# Fitting a minibinder to the helical surface of Desor_4692

How do you cover an oily patch of protein without stranding the charges beside it? Nonpolar side chains gain from being buried, while charged ones need water or a partner. Our site on the UPF0122 protein Desor_4692, from Eubacteriales, poses this problem: its helices present leucines, a proline and aromatic rings alongside aspartate, lysine and arginine.

Here is the target: MEKLAQRALLVDFYGPLLTEKQRNVWDLHYQQDLSLTEIAEVENISRQAIHDLLKRTERILSEYEDKLGLVERFWTERKKLMDVQTMLQGLSKADFSNPEVYKRYQSISVMIQDVFANIWEL

And here is our starting minibinder, 63 residues long: MTVKELKELADKAVGPSDDDQEVLEKIYEAIENPNNSEAIKERFKRIALIFIEILKRKKAEAQ

This is the structural model for those sequences.
Amino acid sequence: MEKLAQRALLVDFYGPLLTEKQRNVWDLHYQQDLSLTEIAEVENISRQAIHDLLKRTERILSEYEDKLGLVERFWTERKKLMDVQTMLQGLSKADFSNPEVYKRYQSISVMIQDVFANIWEL
Amino acid sequence: MTVKELKELADKAVGPSDDDQEVLEKIYEAIENPNNSEAIKERFKRIALIFIEILKRKKAEAQ
């Protein structure tokens, strides 16, 4: 579960830095669930070549993350927003004496929900 | 901001590491690739600025 999410984020952030071949083979295997043998048939190269390409692609993605830390930053910022959402959910209308302040709180709560719905990168 | 301007910022900020320069070149390629959407290009301009800042910090710590 965590490895699938990590792998998906690595490609989301760093995919444009990969070669077209690396992206295509990675997508076929991890997104479209093709076996290495099936990919080898489609790409007309050996199964071992597909295996080596996937391993190299995984290493390159890990190296980009080691230098840039974008996936780690995404999880850290997402956690901070989840904490804010939890704090907002702990308040009710009765906690506000001023209706204008309650309206501002409602607007803030909607804005946080919109951020989560979009899952924006940096 | 253009790739030329980003390269000027990187040149001021970094002593070259072969590995770090290779990452910068890949980021510049993503910005200049016509097949990438405008949103992807703008994202990678921001990623370039983040990486240049990381390299500035590494240079400062190495002294």
């Amino acid at each position: 579960m965590e490895k699938l999410a990590q792998r998906a984020l690595l490609v989301d952030f760093y995919g444009p830095l990969l070669t077209e071949k690396q992206r295509n083979v990675w997508d076929l295997h991890y997104q479209q669930d093709l076996s290495l043998t099936e990919i080898a048939e489609v790409e007309n190269i050996s199964r071992q070549a597909i295996h080596d390409l996937l391993k190299r692609t995984e290493r390159i993605l890990s190296e980009y993350e080691d230098k840039l830390g974008l996936v780690e930053r995404f999880w850290t910022e997402r956690k901070k927003l989840m904490d804010v959402q939890t704090m907002l959910q702990g308040l009710s209308k009765a906690d506000f004496s001023n209706p204008e302040v309650y309206k501002r709180y409602q607007s803030i709560s909607v804005m946080i929900q919109d951020v989560f719905a979009n899952i924006w990168e940096l | 901001m253009t790739v030329k301007e980003l390269k000027e910022l990187a040149d001021k900020a970094v002593g070259p590491s072969d590995d770090d320069q290779e990452v910068l070149e890949k980021i510049y390629e993503a910005i200049e690739n016509p097949n990438n959407s405008e949103a992807i290009k703008e994202r990678f301009k921001r990623i370039a600025l983040i990486f240049i800042e990381i390299l500035k910090r590494k240079k400062a710590e190495a002294q």

Every structure and every effect on binding here is computed rather than measured.

At the outset, binder helices 2 and 3 lie against the target's Pro16, Leu17, Tyr64, Lys67, Leu68 and Leu70. Each step makes replacements in the best binder so far, which we call the template.

## Methionine in place of Phe44

Met44 is predicted to be advantageous, and it enters the template. Like phenylalanine, it rests against target Pro16 and Leu17 from helix 3, but now binder Ile27 also reaches that leucine, and binder Ala30 the proline. A flexible chain may let helix 2 settle closer than a rigid ring does.

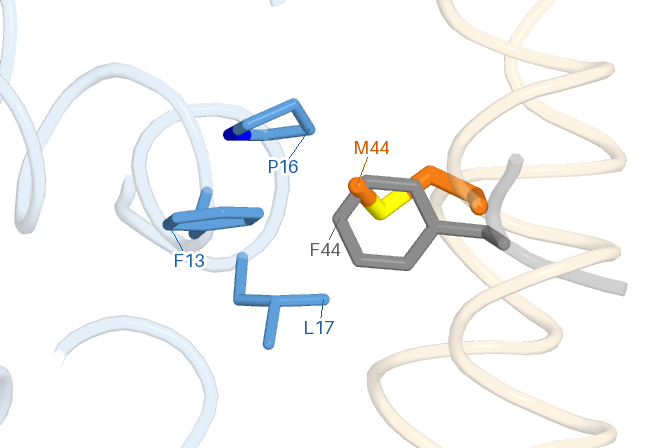
Methionine (orange) in place of Phe44 (gray), with target Phe13, Pro16 and Leu17 in blue. Here and below, any dashes link polar atoms that lie close in one sampled model; only those that persist from model to model count as bonds in the text.

## Alanine in place of Lys26

We expect Ala26 to reduce affinity, so lysine stays. Either side chain on helix 2 only grazes target Leu17 and Tyr64, and the contacts leave the loss unexplained.

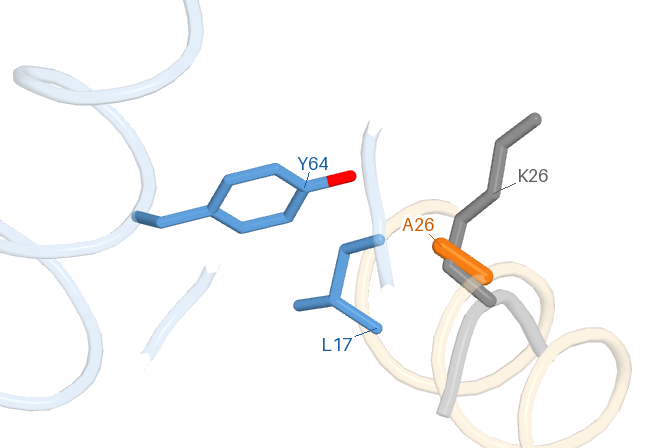
Alanine in place of Lys26, near target Leu17 and Tyr64.

## Leucine in place of Ile54

Leu54 is predicted to be damaging. Both isomers touch target Leu68, and binder Lys58 even leaves the like charge of target Lys67. The contacts offer no clear cause, though isoleucine's branching may fit better.

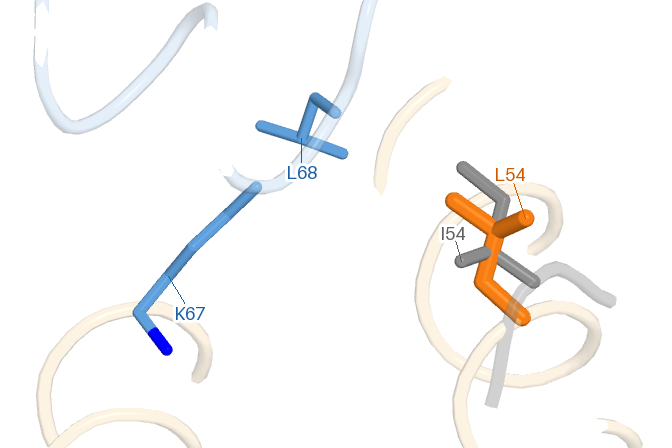
Leucine in place of Ile54, beside target Lys67 and Leu68.

## Glutamate in place of Tyr28, tyrosine in place of Ile47, isoleucine in place of Phe51

Together, these replacements are expected to reduce affinity. Position 28 has no lasting target contact either way. Tyr47 adds a hydrogen bond to the backbone of target Phe13, but Ile51 gives up target Lys67, and binder Ile54 loses target Leu68. Lost packing may outweigh the new bond, though this step cannot apportion blame.

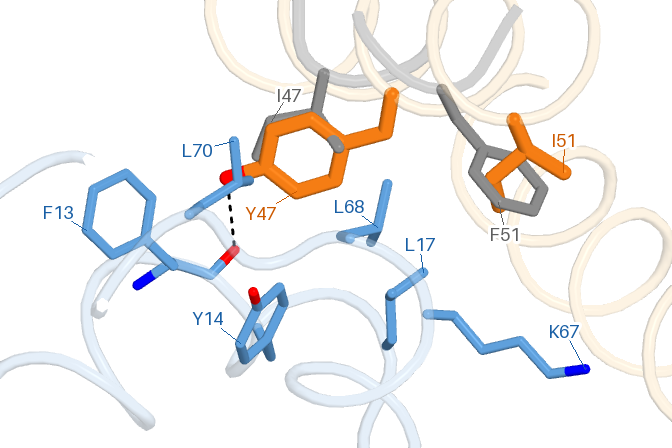
Tyrosine in place of Ile47 and isoleucine in place of Phe51, with target residues including Phe13, Lys67 and Leu68.

## Isoleucine in place of Phe51

Alone, Ile51 is predicted to be severely damaging. The template's ring spans target Lys67 and Leu68, whereas the variant cannot be placed reliably on the target. That broad ring may anchor helix 3.

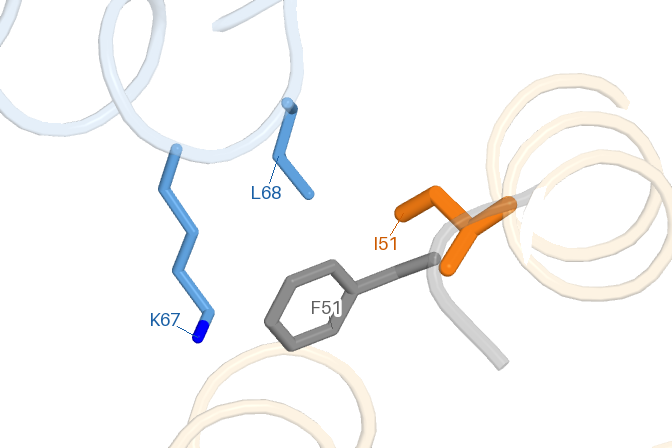
Isoleucine in place of Phe51, with target Lys67 and Leu68.

## Phenylalanine in place of Ile47

Affinity is expected to fall with Phe47. Isoleucine touches target Phe13, Leu68 and Leu70; the ring trades target Leu68 for Tyr14. Extra aromatic bulk alone apparently does not pay here.

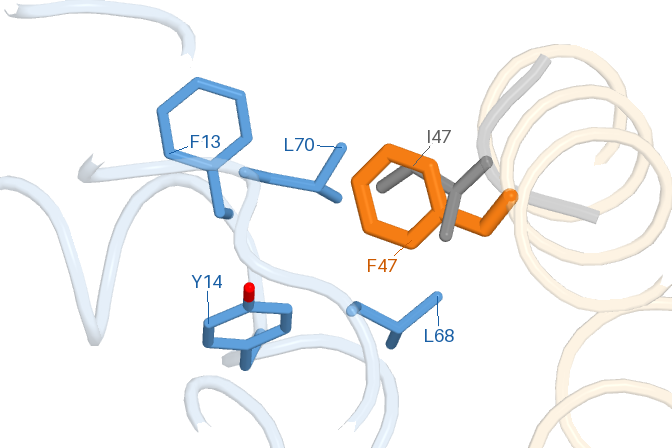
Phenylalanine in place of Ile47, among target Phe13, Tyr14, Leu68 and Leu70.

## Valine in place of Arg43

The prediction for Val43 is that it is damaging. Arginine donates hydrogen bonds to the target backbone at Asp12 and Leu122. Short, nonpolar valine cannot make them and finds no stable contact, which probably explains the loss.

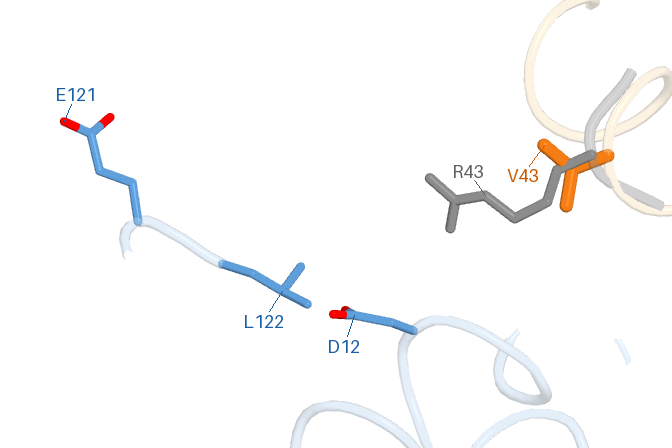
Valine in place of Arg43, with target Asp12, Glu121 and Leu122.

## Glutamate in place of Asp20, histidine in place of Ala30, leucine in place of Phe51

This trio is predicted to be tolerated, with no gain to change the template. Glu20 lacks aspartate's salt bridge to target Lys67, His30 keeps contact with target Pro16, and Leu51 meets target Leu70 instead of Lys67 and Leu68. The binder sits differently, however, so we cannot conclude that leucine does the ring's original job.

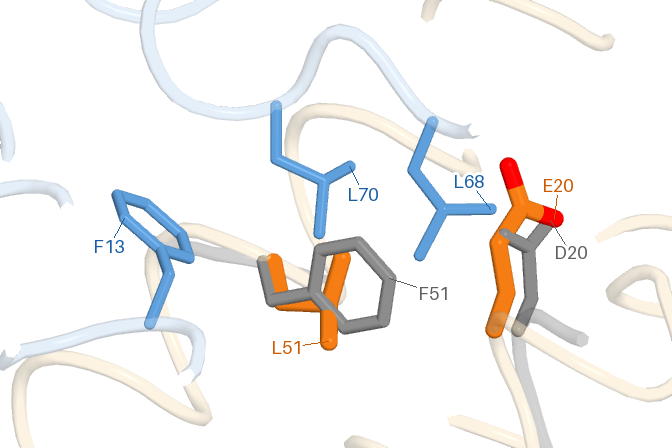
Leucine in place of Phe51 and glutamate in place of Asp20, with the old binder laid onto the new pose near target Phe13, Leu68 and Leu70.

## Methionine in place of Val23, leucine in place of Arg43, glutamate in place of Ile50

We expect this combination to reduce affinity sharply. Met23 adds target Leu68 to valine's contacts, but Leu43 forfeits arginine's backbone hydrogen bonds. Glu50 exchanges packing against target Leu70 for a salt bridge with target Arg73. The gains seem too small to repay the losses.

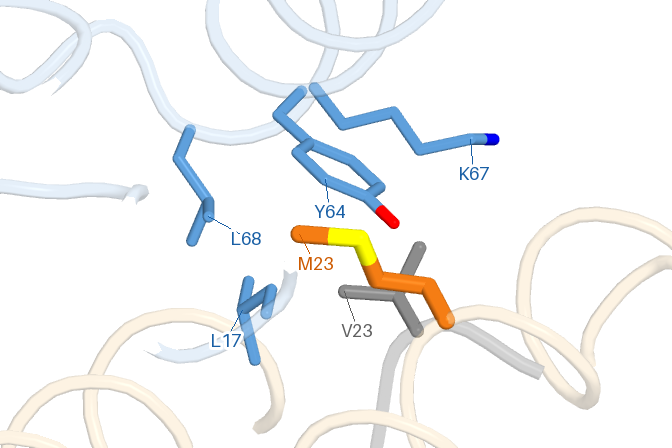
Methionine in place of Val23, among target Leu17, Tyr64, Lys67 and Leu68.

## Glutamine in place of Asp20, phenylalanine in place of Met44, leucine in place of Ile47

These replacements are predicted to be highly damaging. No trustworthy arrangement emerges, so the new contacts are unknown. Removing the charge that pairs with target Lys67 and undoing Met44 could both contribute.

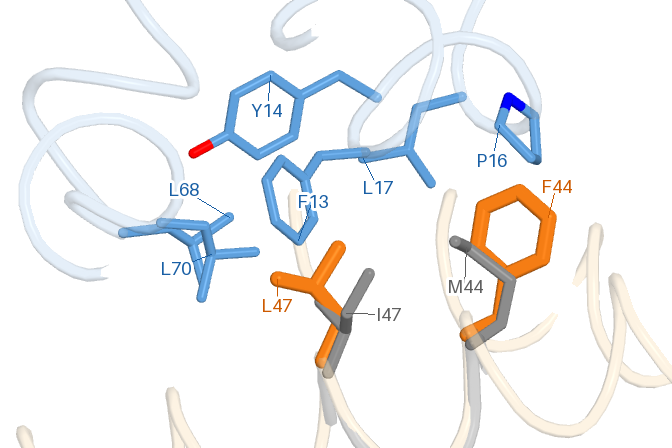
Leucine in place of Ile47 and phenylalanine in place of Met44, laid onto the earlier pose near target Phe13, Pro16, Leu17 and Leu70.

## Glutamine in place of Asp19, isoleucine in place of Ala30, tyrosine in place of Ile47

Here predicted affinity is about unchanged, and the template stands. Gln19 loses a salt bridge to target Lys67, position 30 shifts from target Pro16 to Leu17, and Tyr47 again bonds to the backbone of target Phe13. Gains and losses may cancel.

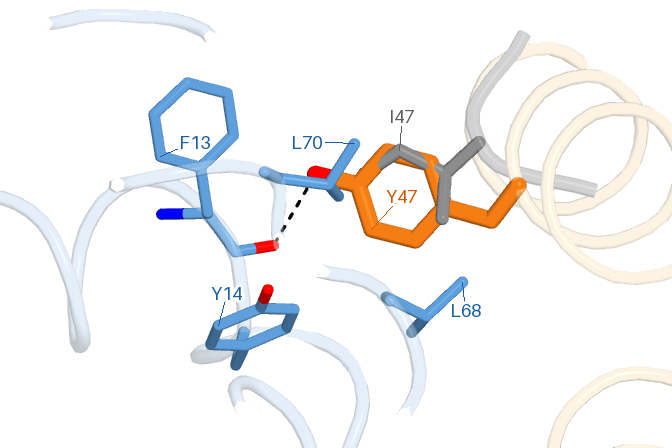
Tyrosine in place of Ile47, with target Phe13, Tyr14, Leu68 and Leu70.

## Tyrosine in place of Ile47

By itself, Tyr47 is expected to enhance affinity, and it joins Met44 in the template. It gives up target Leu68, keeps target Phe13 and Leu70, and hydrogen-bonds to that phenylalanine's backbone. Recall that a plain ring here fares worse than isoleucine, which points to the hydroxyl. In the earlier combinations, the accompanying replacements presumably mask this benefit.

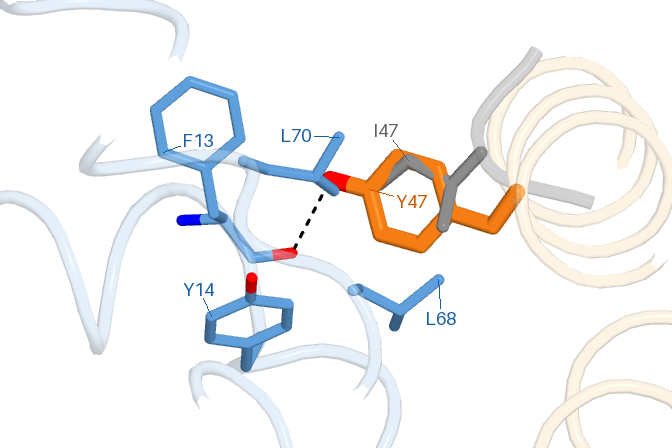
Tyrosine in place of Ile47, beside target Phe13, Tyr14, Leu68 and Leu70.

## Aspartate in place of Phe51

A large drop in affinity is predicted for Asp51. It retains target Leu68 but loses target Lys67, while binder Ile50 slips off target Leu70. You might hope for a salt bridge to the lysine, yet none appears, and a carboxylate against leucine is probably costly.

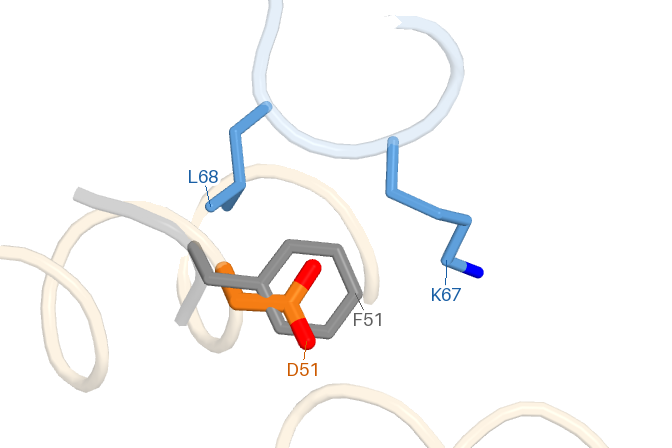
Aspartate in place of Phe51, near target Lys67 and Leu68.

## Glutamine in place of Ala30

Gln30 is predicted to be tolerated, and the template keeps alanine. Glutamine rests on target Pro16, which alanine now only brushes, and binder Arg43 gains contacts. Meanwhile binder Ile40 leaves that proline and binder Lys26 leaves target Tyr64, apparently an even exchange.

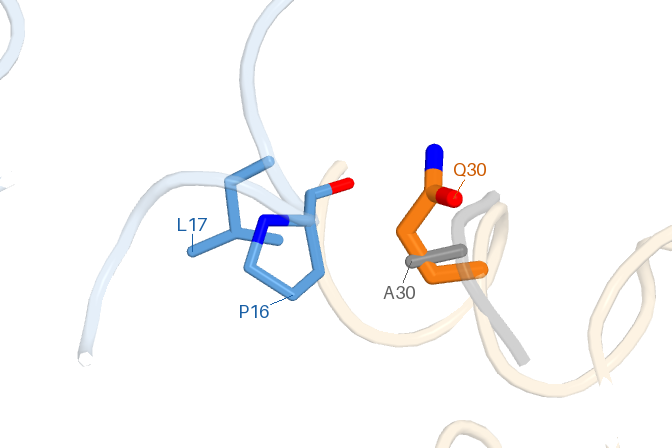
Glutamine in place of Ala30, beside target Pro16 and Leu17.

## Valine in place of Ile54

Val54 is expected to reduce affinity. One carbon smaller, it loses target Leu68 and merely skims target Lys67. Taken with the leucine result, this suggests that both reach and shape matter.

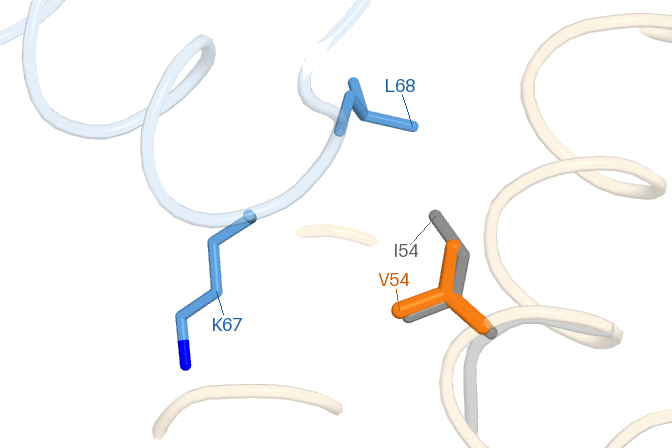
Valine in place of Ile54, with target Lys67 and Leu68.

## Glutamate in place of Ala13, glutamine in place of Ala30, methionine in place of Ile40

This set is predicted to be advantageous, and all three are carried forward. Glu13, on binder helix 1, makes no lasting target contact, just like alanine. Gln30 gains packing against target Pro16 while Met40 preserves isoleucine's contact there. Binder Tyr47 picks up target Leu68 and binder Lys58 moves clear of target Lys67, although binder Met44 loses target Leu17. Fuller coverage of the proline may help, but no single replacement can take the credit.

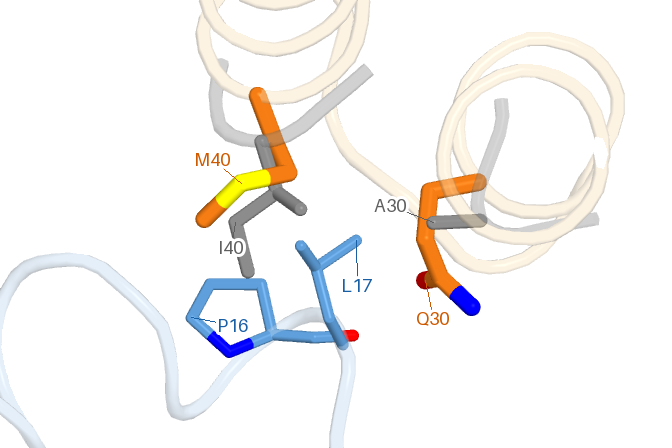
Glutamine in place of Ala30 and methionine in place of Ile40, with target Pro16 and Leu17.

## The resulting design and what the target asks for

The best design overall carries Glu13, Gln30, Met40, Met44 and Tyr47. It is predicted to bind far better than the start, with a confidently modelled interface.

Its sequence is: MTVKELKELADKEVGPSDDDQEVLEKIYEQIENPNNSEAMKERMKRYALIFIEILKRKKAEAQ

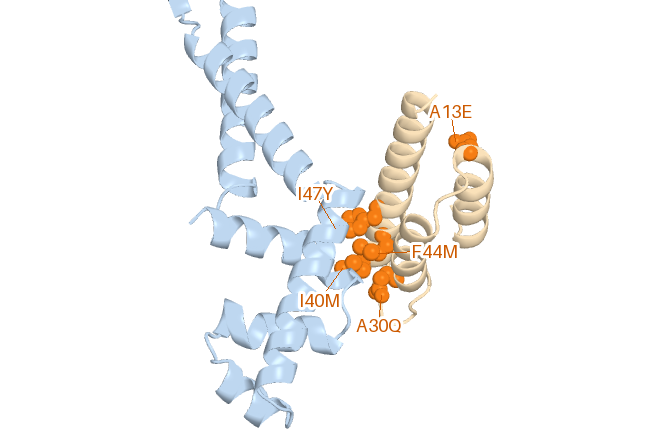
The final complex, with the target pale blue, the binder pale orange and side chains that differ from the start as orange spheres.

So what do the predictions favor? Along binder helix 3, they favor well-fitted nonpolar side chains: phenylalanine at 51 across target Lys67 and Leu68, isoleucine at 54, and flexible methionine at 44. Binder Val23, Ile27 and Ile50 extend this surface, while Gln30 and Met40 cover target Pro16, though their individual worth is less certain.

They also favor hydrogen bond donors that reach the target backbone, namely tyrosine at 47 and arginine at 43. Binder Asp20 supplies a countercharge for target Lys67, but is never varied alone. The replacements to avoid, on these predictions, are isoleucine or aspartate at 51, leucine or valine at 54, a ring without its hydroxyl at 47, a nonpolar residue at 43, and alanine at 26.